# Mutating a minibinder against a flavin reductase like domain-containing protein

The target is a flavin reductase like domain-containing protein.

Target sequence: MQKQTDYLEAIKTKYPEQVIIAIAKDPTGRPNPITLGWAMTVSFEPPMWAIAVSEIHYTPSCIRHSKCFTIALPSADQKDAAMFFGSRSGRDIDKFAACPRHCATEPAKKIDSVLLCEAVANFECTLEKEYPAGDHIIFIGKVVSSTINTDPNRRLYTLGPGHKLGAVSAR

Starting binder: SFDEPGSWESDDPLEYVYGLINNAISDFEEMIEDGEFSGDAEEKAEEVLELLEEAAELVEEIDEEQQ

A model of the two together, with the target as the first chain:
């Protein structure tokens, strides 16, 4: 039986939700990571991702400047890094330089960006299109290269409200 | 209340602490579920979990009073 409730209560049932790290270089050439959960694959051929990024955050200016971005799927071991990347603005600090652990990067293969070394996977995207959607911007990225970590690890998720991060066990 | 946008770039230190408490909660829940504790240790681990839940609630109350 369905019961009417407000949006903020109902939307809590979406968890667990995926976590990704979007990475784009800023105008000075510095890679800037941001933690987000609003992402989905939106095309099989060509392969494409969509990500929704708050219009007030730094990352939209980075994506618009570089015309490309990395989507990294962090592992469960990167919980503290994901919290850190989401707790500061790249306008103010070099997040990769300030990150205490599990934040190693390597050069991307095809785009002008970096990969997150300990992630489960990285997708290198070129910017195809953007759409405003309320207080967010949807960026559509075409995947031009992909990597997978050879060391299996569980993927990181948001398990509940308030940035409650963890892995999801197999059933 | 804390905003939960699709991307995360909050420099609010209270929101950060709230997240750290919730992450400790998820760690203890996983350890208990995995059977890492027994006897008196399991009882204390569950008590720690209850205290962390109360701490998270207080952080929310602090945030609401400062809005």
């Amino acid at each position: 039986m369905q019961k009417q409730t407000d949006y903020l209560e109902a939307i809590k049932t979406k968890y667990p939700e995926q976590v990704i790290i979007a990475i784009a270089k800023d105008p000075t050439g510095r890679p800037n990571p941001i933690t987000l959960g609003w992402a989905m694959t939106v095309s099989f051929e060509p392969p494409m991702w969509a990500i929704a990024v708050s219009e007030i955050h730094y990352t939209p200016s980075c994506i618009r400047h570089s015309k490309c971005f990395t989507i990294a799927l962090p592992s469960a071991d990167q919980k503290d890094a994901a919290m850190f990347f989401g707790s500061r603005s790249g306008r103010d600090i070099d997040k990769f330089a300030a990150c205490p652990r599990h934040c190693a990067t390597e050069p991307a293969k095809k785009i002008d960006s970096v990969l997150l070394c300990e992630a489960v996977a990285n997708f290198e995207c070129t910017l195809e299109k953007e759409y405003p959607a309320g207080d967010h911007i949807i960026f559509i990225g075409k995947v031009v290269s992909s990597t997978i970590n050879t060391d299996p690890n569980r993927r990181l998720y948001t398990l509940g409200p308030g940035h409650k991060l963890g892995a999801v066990s197999a059933r | 209340s804390f905003d939960e946008p699709g991307s995360w770039e909050s420099d609010d230190p209270l929101e950060y602490v709230y997240g750290l408490i919730n992450n400790a909660i998820s760690d203890f829940e996983e350890m208990i579920e995995d059977g890492e504790f027994s006897g008196d240790a399991e009882e204390k681990a569950e008590e720690v979990l209850e205290l962390l839940e109360e701490a998270a609630e207080l952080v929310e109350e602090i945030d609401e009073e400062q809005q």

Every structure and binding outcome here is a computed prediction, not a measurement.

## E9→R, L20→K and E29→Y

With E9→R, L20→K and E29→Y included, the binder is predicted to fall far short of the template, the best design so far and here the starting binder. The mutant has no reliable pose. In the template, loop residue E9 forms a salt bridge with target R91, and E29 in helix 1 forms one with target K164. Arginine would face a like charge and tyrosine cannot keep a salt bridge, so either could contribute.

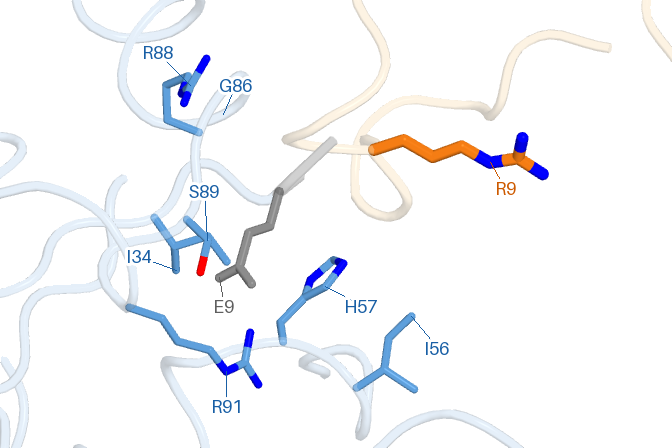
E9→R overlaid on the template's pose near target H57, S89 and R91, with the old side chain gray, the new one orange and target residues blue. These views use one predicted model apiece and draw its polar contacts as dashes; the text goes by what most predictions agree on, which may be fewer bonds.

## E4→N and S26→V

What E4→N and S26→V do to predicted binding is essentially nothing, so the template stays. Loop residue N4 keeps the hydrogen bond to target Y15 and trades target P161 and G162 for H163. In helix 1, V26 rests against target L159, giving up serine's hydrogen bond to the target L165 backbone. Binder E29 also loses its salt bridge, so gains and losses may cancel.

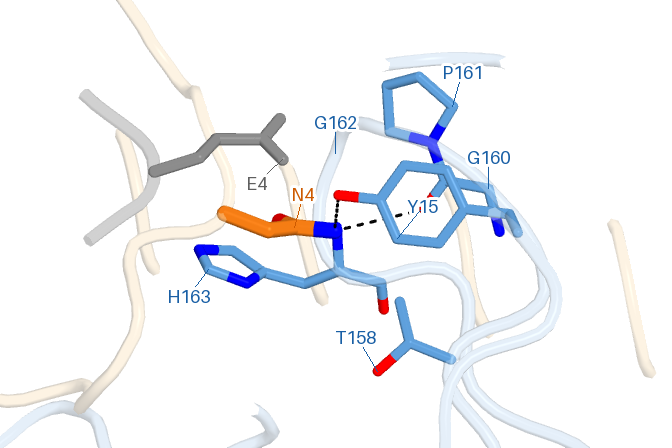
E4→N with target Y15, P161, G162 and H163.

## S26→F and E30→M

Carrying S26→F and E30→M, the modelled complex appears less stable than with the template. Its geometry is uncertain, but methionine cannot reproduce the salt bridge from E30 to target R154, and phenylalanine may crowd target K164 and L165.

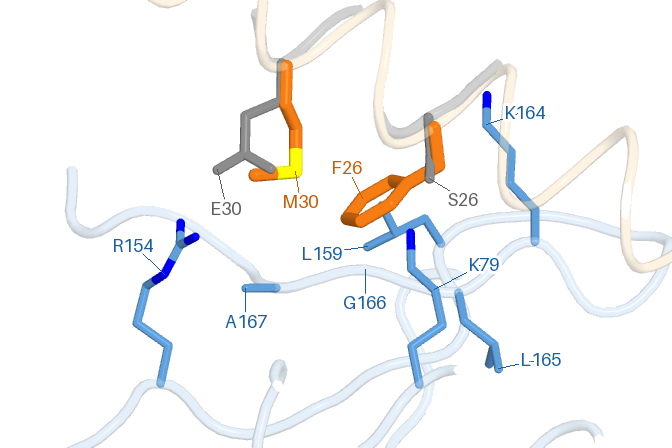
S26→F and E30→M overlaid on the template's pose near target R154, K164 and L165.

## E4→Q, E9→Q, N23→R and D27→V

The mutant with E4→Q, E9→Q, N23→R and D27→V is predicted to be a much weaker binder than the template, and cannot be placed with confidence. It removes the charges that pair E9 with target R91 and D27 with target K79, while adding arginine beside that lysine. These basic patches probably disfavor such a positive shift.

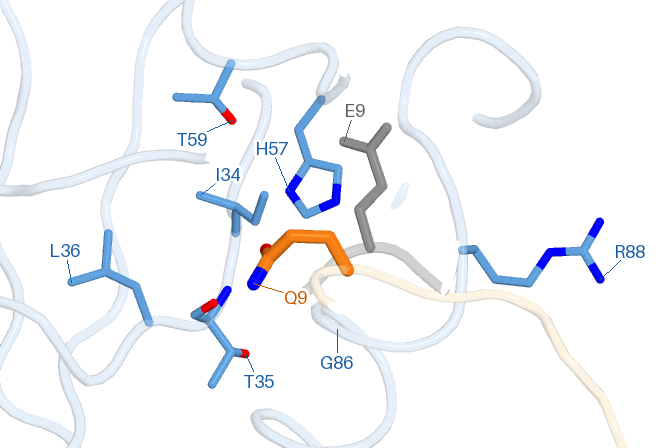
E9→Q overlaid on the template's pose near target H57, G86 and R88.

## G19→Y and S26→V

The complex bearing G19→Y and S26→V is predicted to be about as tight as the template's, and neither mutation is kept. In helix 1, G19 only grazes target M83, G162 and H163, whereas tyrosine lies against them. Losses may offset this: binder E15 gives up its hydrogen bond to target H163, Y18 its packing with target G162, and E29 its salt bridge.

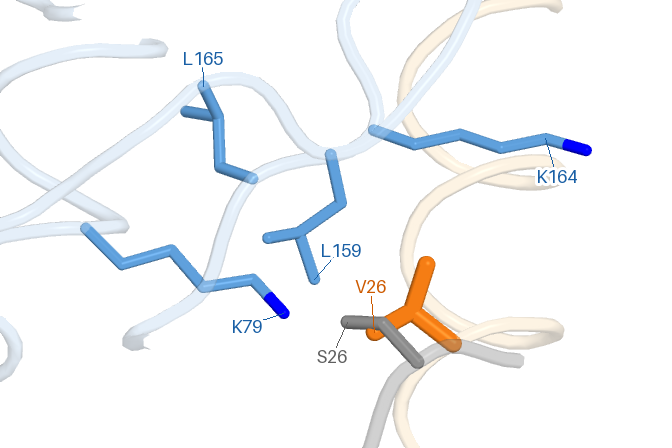
S26→V with target K79, L159, K164 and L165.

## S10→N and D11→N

As long as S10→N and D11→N are included, the binder is expected to underperform this template. In the binder's loop, S10 bonds to target G86 backbone to backbone, and D11 only brushes target S87. No dependable pose emerges, and the old contacts do not explain the drop.

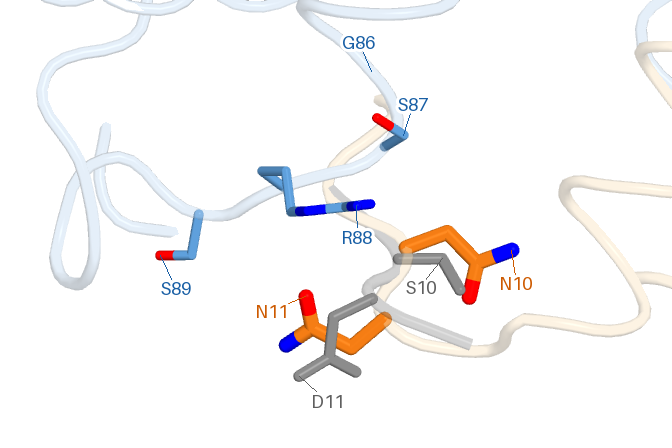
S10→N and D11→N with target G86, S87, R88 and S89.

## P5→N, W8→L and S10→G

The predicted effect of P5→N, W8→L and S10→G is to reduce binding sharply relative to the template. Binder W8 makes a backbone hydrogen bond with target T35 and nestles among target T35, G86, H163 and L165. The new contacts are uncertain, but leucine would fill less of that space, and glycine may loosen the loop.

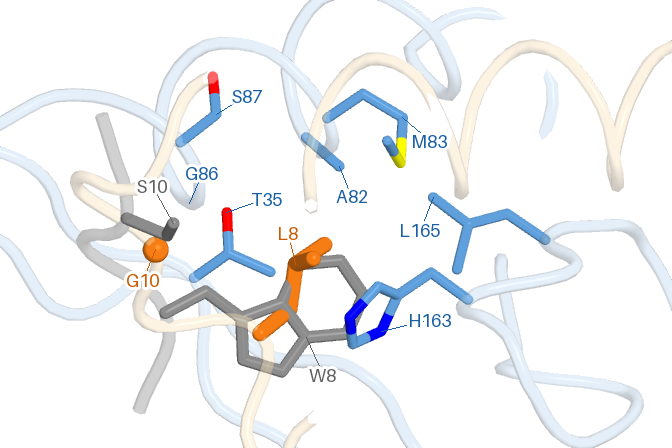
W8→L and S10→G with target T35, G86, H163 and L165.

## E9→H and S26→Q

With E9→H and S26→Q, the complex appears less stable in the model than the template's, and has no trustworthy pose. Histidine is mostly neutral, so it is probably a poor substitute for a carboxylate that engages target S89 and R91. Glutamine may also be too long to copy serine's bond to target L165.

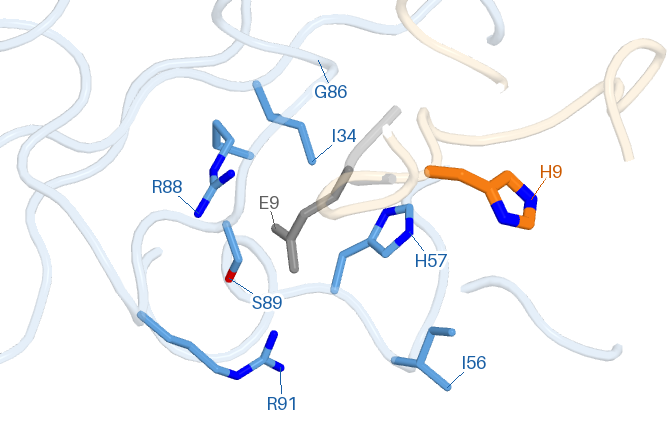
E9→H overlaid on the template's pose near target H57, S89 and R91.

## S7→H, W8→Y and I25→W

Set against the template, the mutant with S7→H, W8→Y and I25→W is a far weaker predicted binder. The small S7 fits against target I34 and V53 and hydrogen-bonds to target H57 and the S54 backbone. Histidine may overfill this site, while tyrosine covers less surface than W8. I25 in helix 1 scarcely reaches the target. Without a reliable pose, the cause remains open.

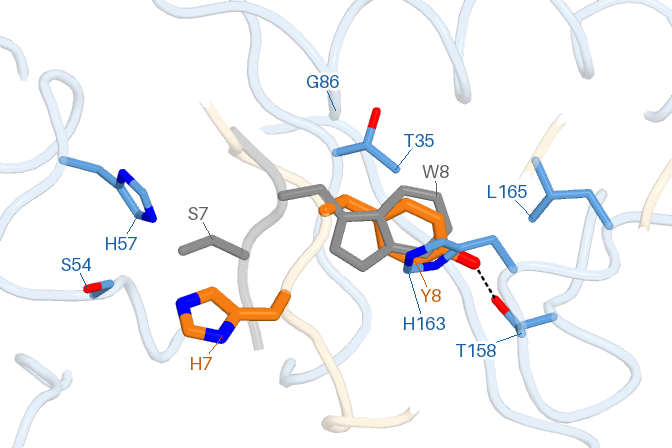
W8→Y and S7→H with target T35, S54, H57 and H163.

## P5→Q, S7→F and E15→Q

The complex bearing P5→Q, S7→F and E15→Q is expected to be looser than the template's. Its arrangement is unresolved, but a ring again replaces the compact S7, suggesting crowding. Glutamine could also alter the hydrogen bond from E15 in helix 1 to target H163.

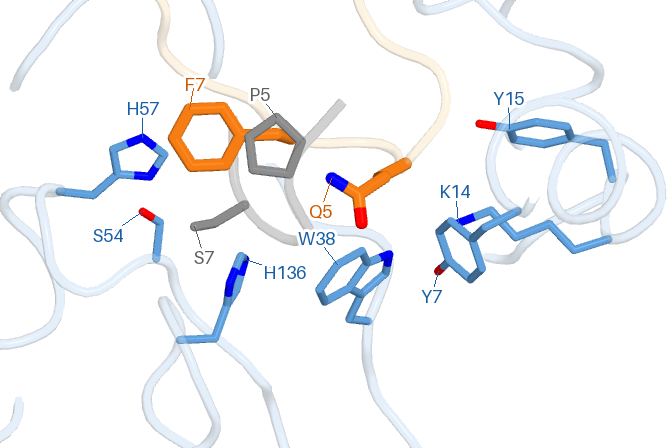
S7→F and P5→Q overlaid on the template's pose near target W38, S54, H57 and H136.

## E4→Y and Y18→M

With E4→Y and Y18→M included, the binder is predicted to outbind the template, and becomes the new one. E4 contacts target Y15, P161 and G162. Y4 instead settles against target I11, K14, Y15, E17 and W38, hydrogen-bonding to K14, E17 and W38. An aromatic ring with a hydroxyl suits this partly greasy, partly polar patch. Binder G6 loses its bond to target H136, and M18 simply retains Y18's contact with target G162. Y4 is therefore the likelier contributor, though it is not tested alone.

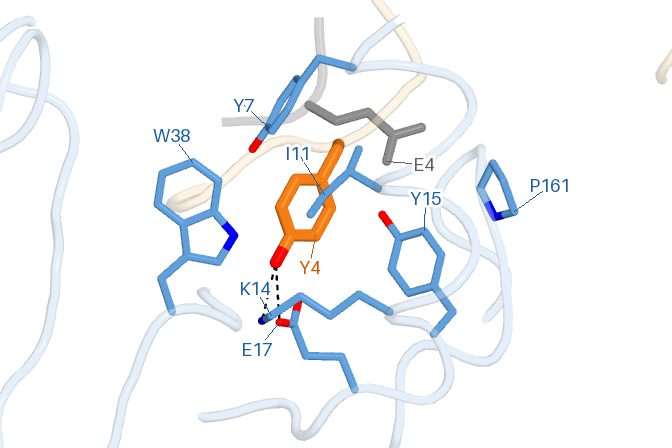
E4→Y with target I11, K14, Y15, E17 and W38.

## E15→Y and N23→V

What E15→Y and N23→V do to predicted binding is reduce it greatly, leaving no credible pose. In the template, E15 hydrogen-bonds to target H163, while N23 touches target K79 and bonds to the target L165 backbone. Valine's side chain cannot hydrogen-bond, and tyrosine may be too bulky to replace the glutamate.

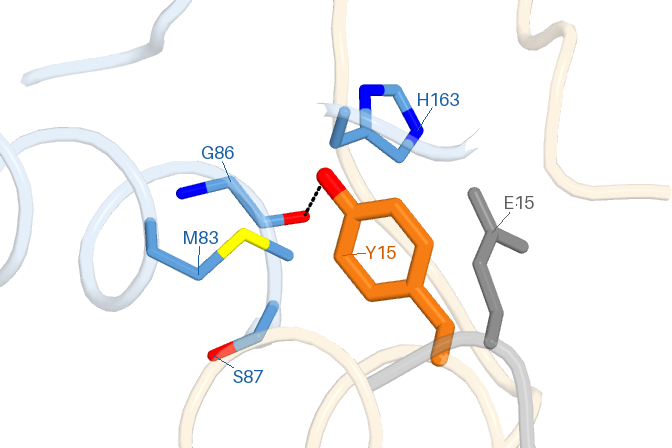
E15→Y with target M83, G86, S87 and H163.

## S10→N, G19→Y, S26→V and F37→L

Carrying S10→N, G19→Y, S26→V and F37→L, the modelled complex appears more stable than the template's, and all four mutations go forward. Y19 fills space that glycine leaves beside target M83, H163 and L165, and hydrogen-bonds to target D80. N10 keeps the backbone bond to target G86, V26 leans on target K164, and loop residue L37 makes no lasting contact. Binder N23 switches its hydrogen bond from target L165 to K79, while E30 loses its salt bridge.

G19→Y and S26→V were neutral as a pair earlier, when Y19 did not bond to target D80. That bond may matter, but the template and accompanying mutations differ too.

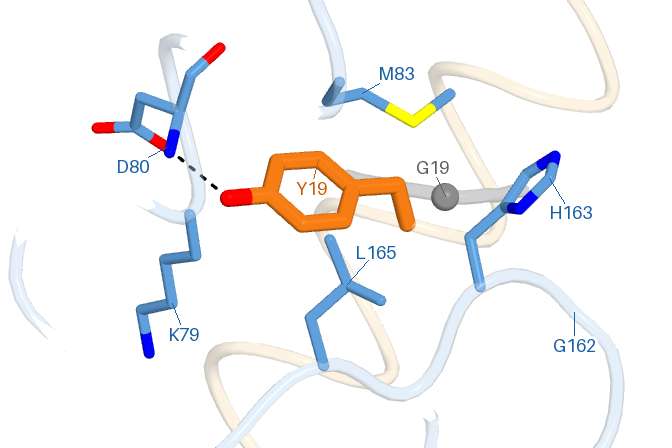
G19→Y with target D80, M83, H163 and L165.

## D11→N and N23→S

The mutant with D11→N and N23→S is predicted to be a stronger binder than the template, and replaces it. The shorter S23 keeps the hydrogen bond to target K79 without the packing, and N11 loses the backbone bond D11 had formed with target S87. Binder E30 regains its salt bridge to target R154, which may help. The template now holds both S10→N and D11→N, a pair that fared worse in the starting binder, so their effect seems to depend on context.

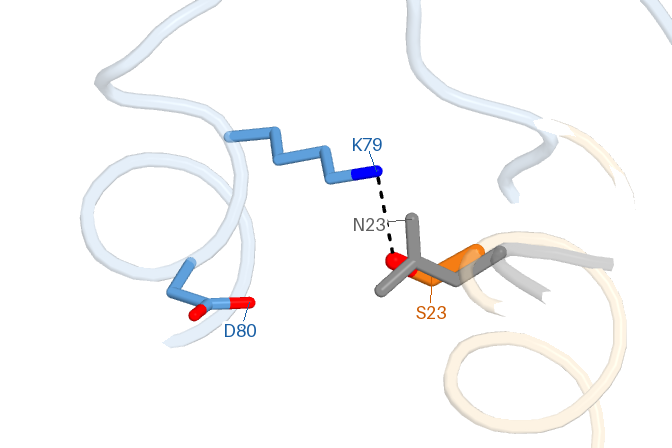
N23→S with target K79 and D80.

## D3→M, G6→I and N11→H

The complex bearing D3→M, G6→I and N11→H is predicted to be far looser than the template's. G6 pairs its backbone with target G37, whereas I6 loses this bond and merely skims target W38. A branched side chain probably obstructs the close approach glycine allows. M3 gains contact with target P161 and H11 stays peripheral, but binder Y4 loses target K14 and Y15 while picking up L8.

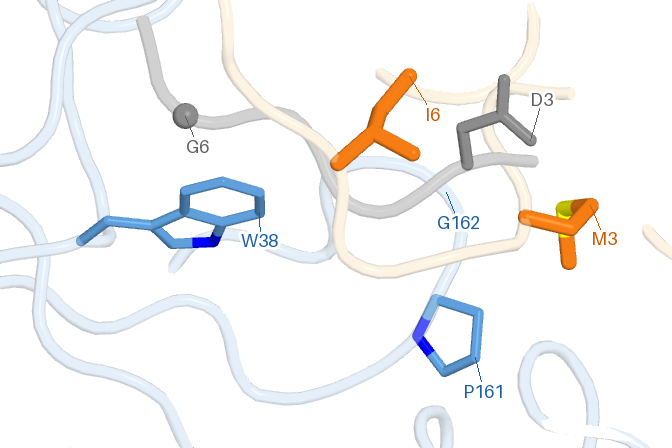
G6→I and D3→M near target W38, P161 and G162, with the template overlaid on the mutant's pose.

## P5→D and E9→M

As long as P5→D and E9→M are included, the binder is expected to trail the template by a wide margin. D5, like proline, makes only glancing contact. M9 loses the entire glutamate network with target H57, Y58, G86, S89 and R91, hardly reaching even S87. The binder shifts, and Y4 lets go of target I11 and K14. As in every mutant that replaces E9, the missing carboxylate is a plausible cause.

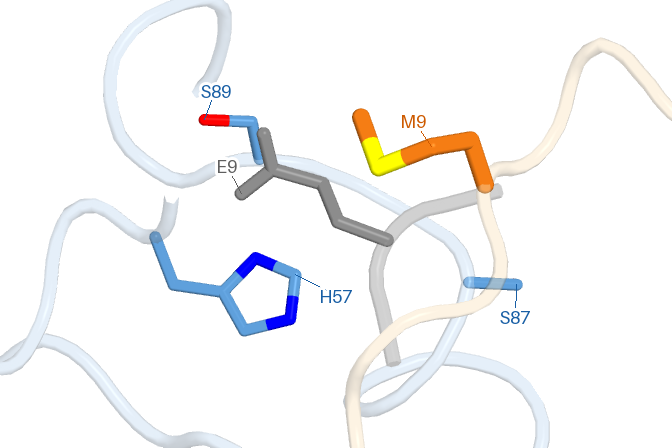
E9→M near target H57, S87 and S89, with the template overlaid on the mutant's pose.

## D3→P, V48→L and D63→Y

The computed effect of D3→P, V48→L and D63→Y is to improve binding, making this mutant the template. D3 only grazes target L8 and Y15, and neither P3 nor the helix 2 residues L48 and Y63 hold any steady target contact. Proline might stiffen the loop, but the contacts do not explain the gain.

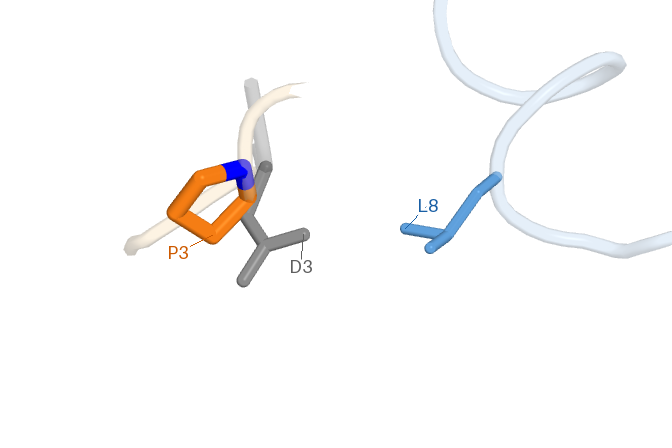
D3→P with target L8.

## P5→R and D27→K

Carrying P5→R and D27→K, the modelled complex appears much less stable than the template's, with no convincing pose. Lysine replaces the salt bridge from D27 to target K79 with likely repulsion, while arginine removes proline's restraint on the loop. Neither is kept.

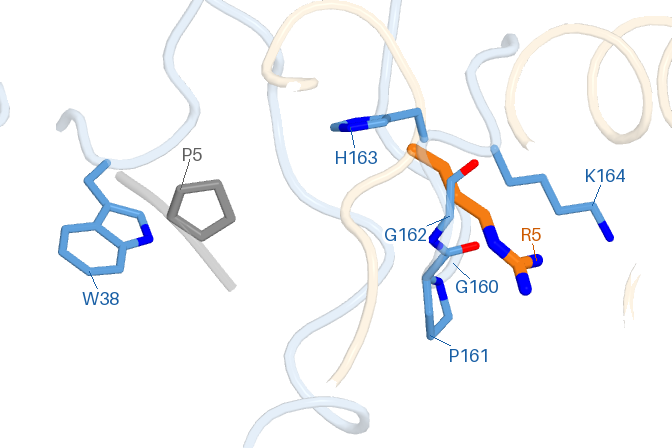
P5→R overlaid on the template's pose near target W38, P161 and H163.

## The final design and what the target favors

The best design carries D3→P, E4→Y, S10→N, D11→N, Y18→M, G19→Y, N23→S, S26→V, F37→L, V48→L and D63→Y. It is predicted to bind far better than the starting binder, with a confidently modelled interface.

Final binder: SFPYPGSWENNDPLEYVMYLINSAIVDFEEMIEDGELSGDAEEKAEELLELLEEAAELVEEIYEEQQ

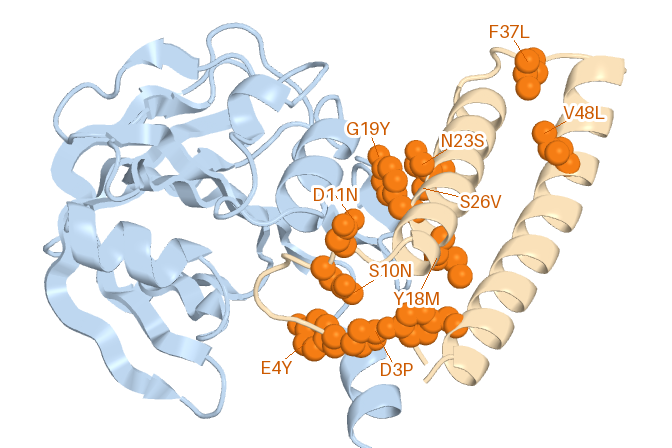
The final complex, with the target pale blue, the binder pale orange and side chains that differ from the start as orange spheres.

Because the mutations come in groups, preferences at single positions are inferences. In the binder's loop, the predictions favor tyrosine at 4 against target K14, E17 and W38, glycine at 6 for backbone pairing, a small polar serine at 7, a broad tryptophan at 8, and glutamate at 9 facing target R91.

Along helix 1, they favor keeping glutamate at 15 for target H163, and acids at 27 and 30 for target K79 and R154. Tyrosine at 19 fits best when it also reaches target D80, and a small polar residue at 23 can bond to target K79. Serine or valine serves at 26.

The predictions disfavor bulk at binder positions 6 and 7, a smaller side chain at 8, and neutralizing or reversing the charges at 9 and 27.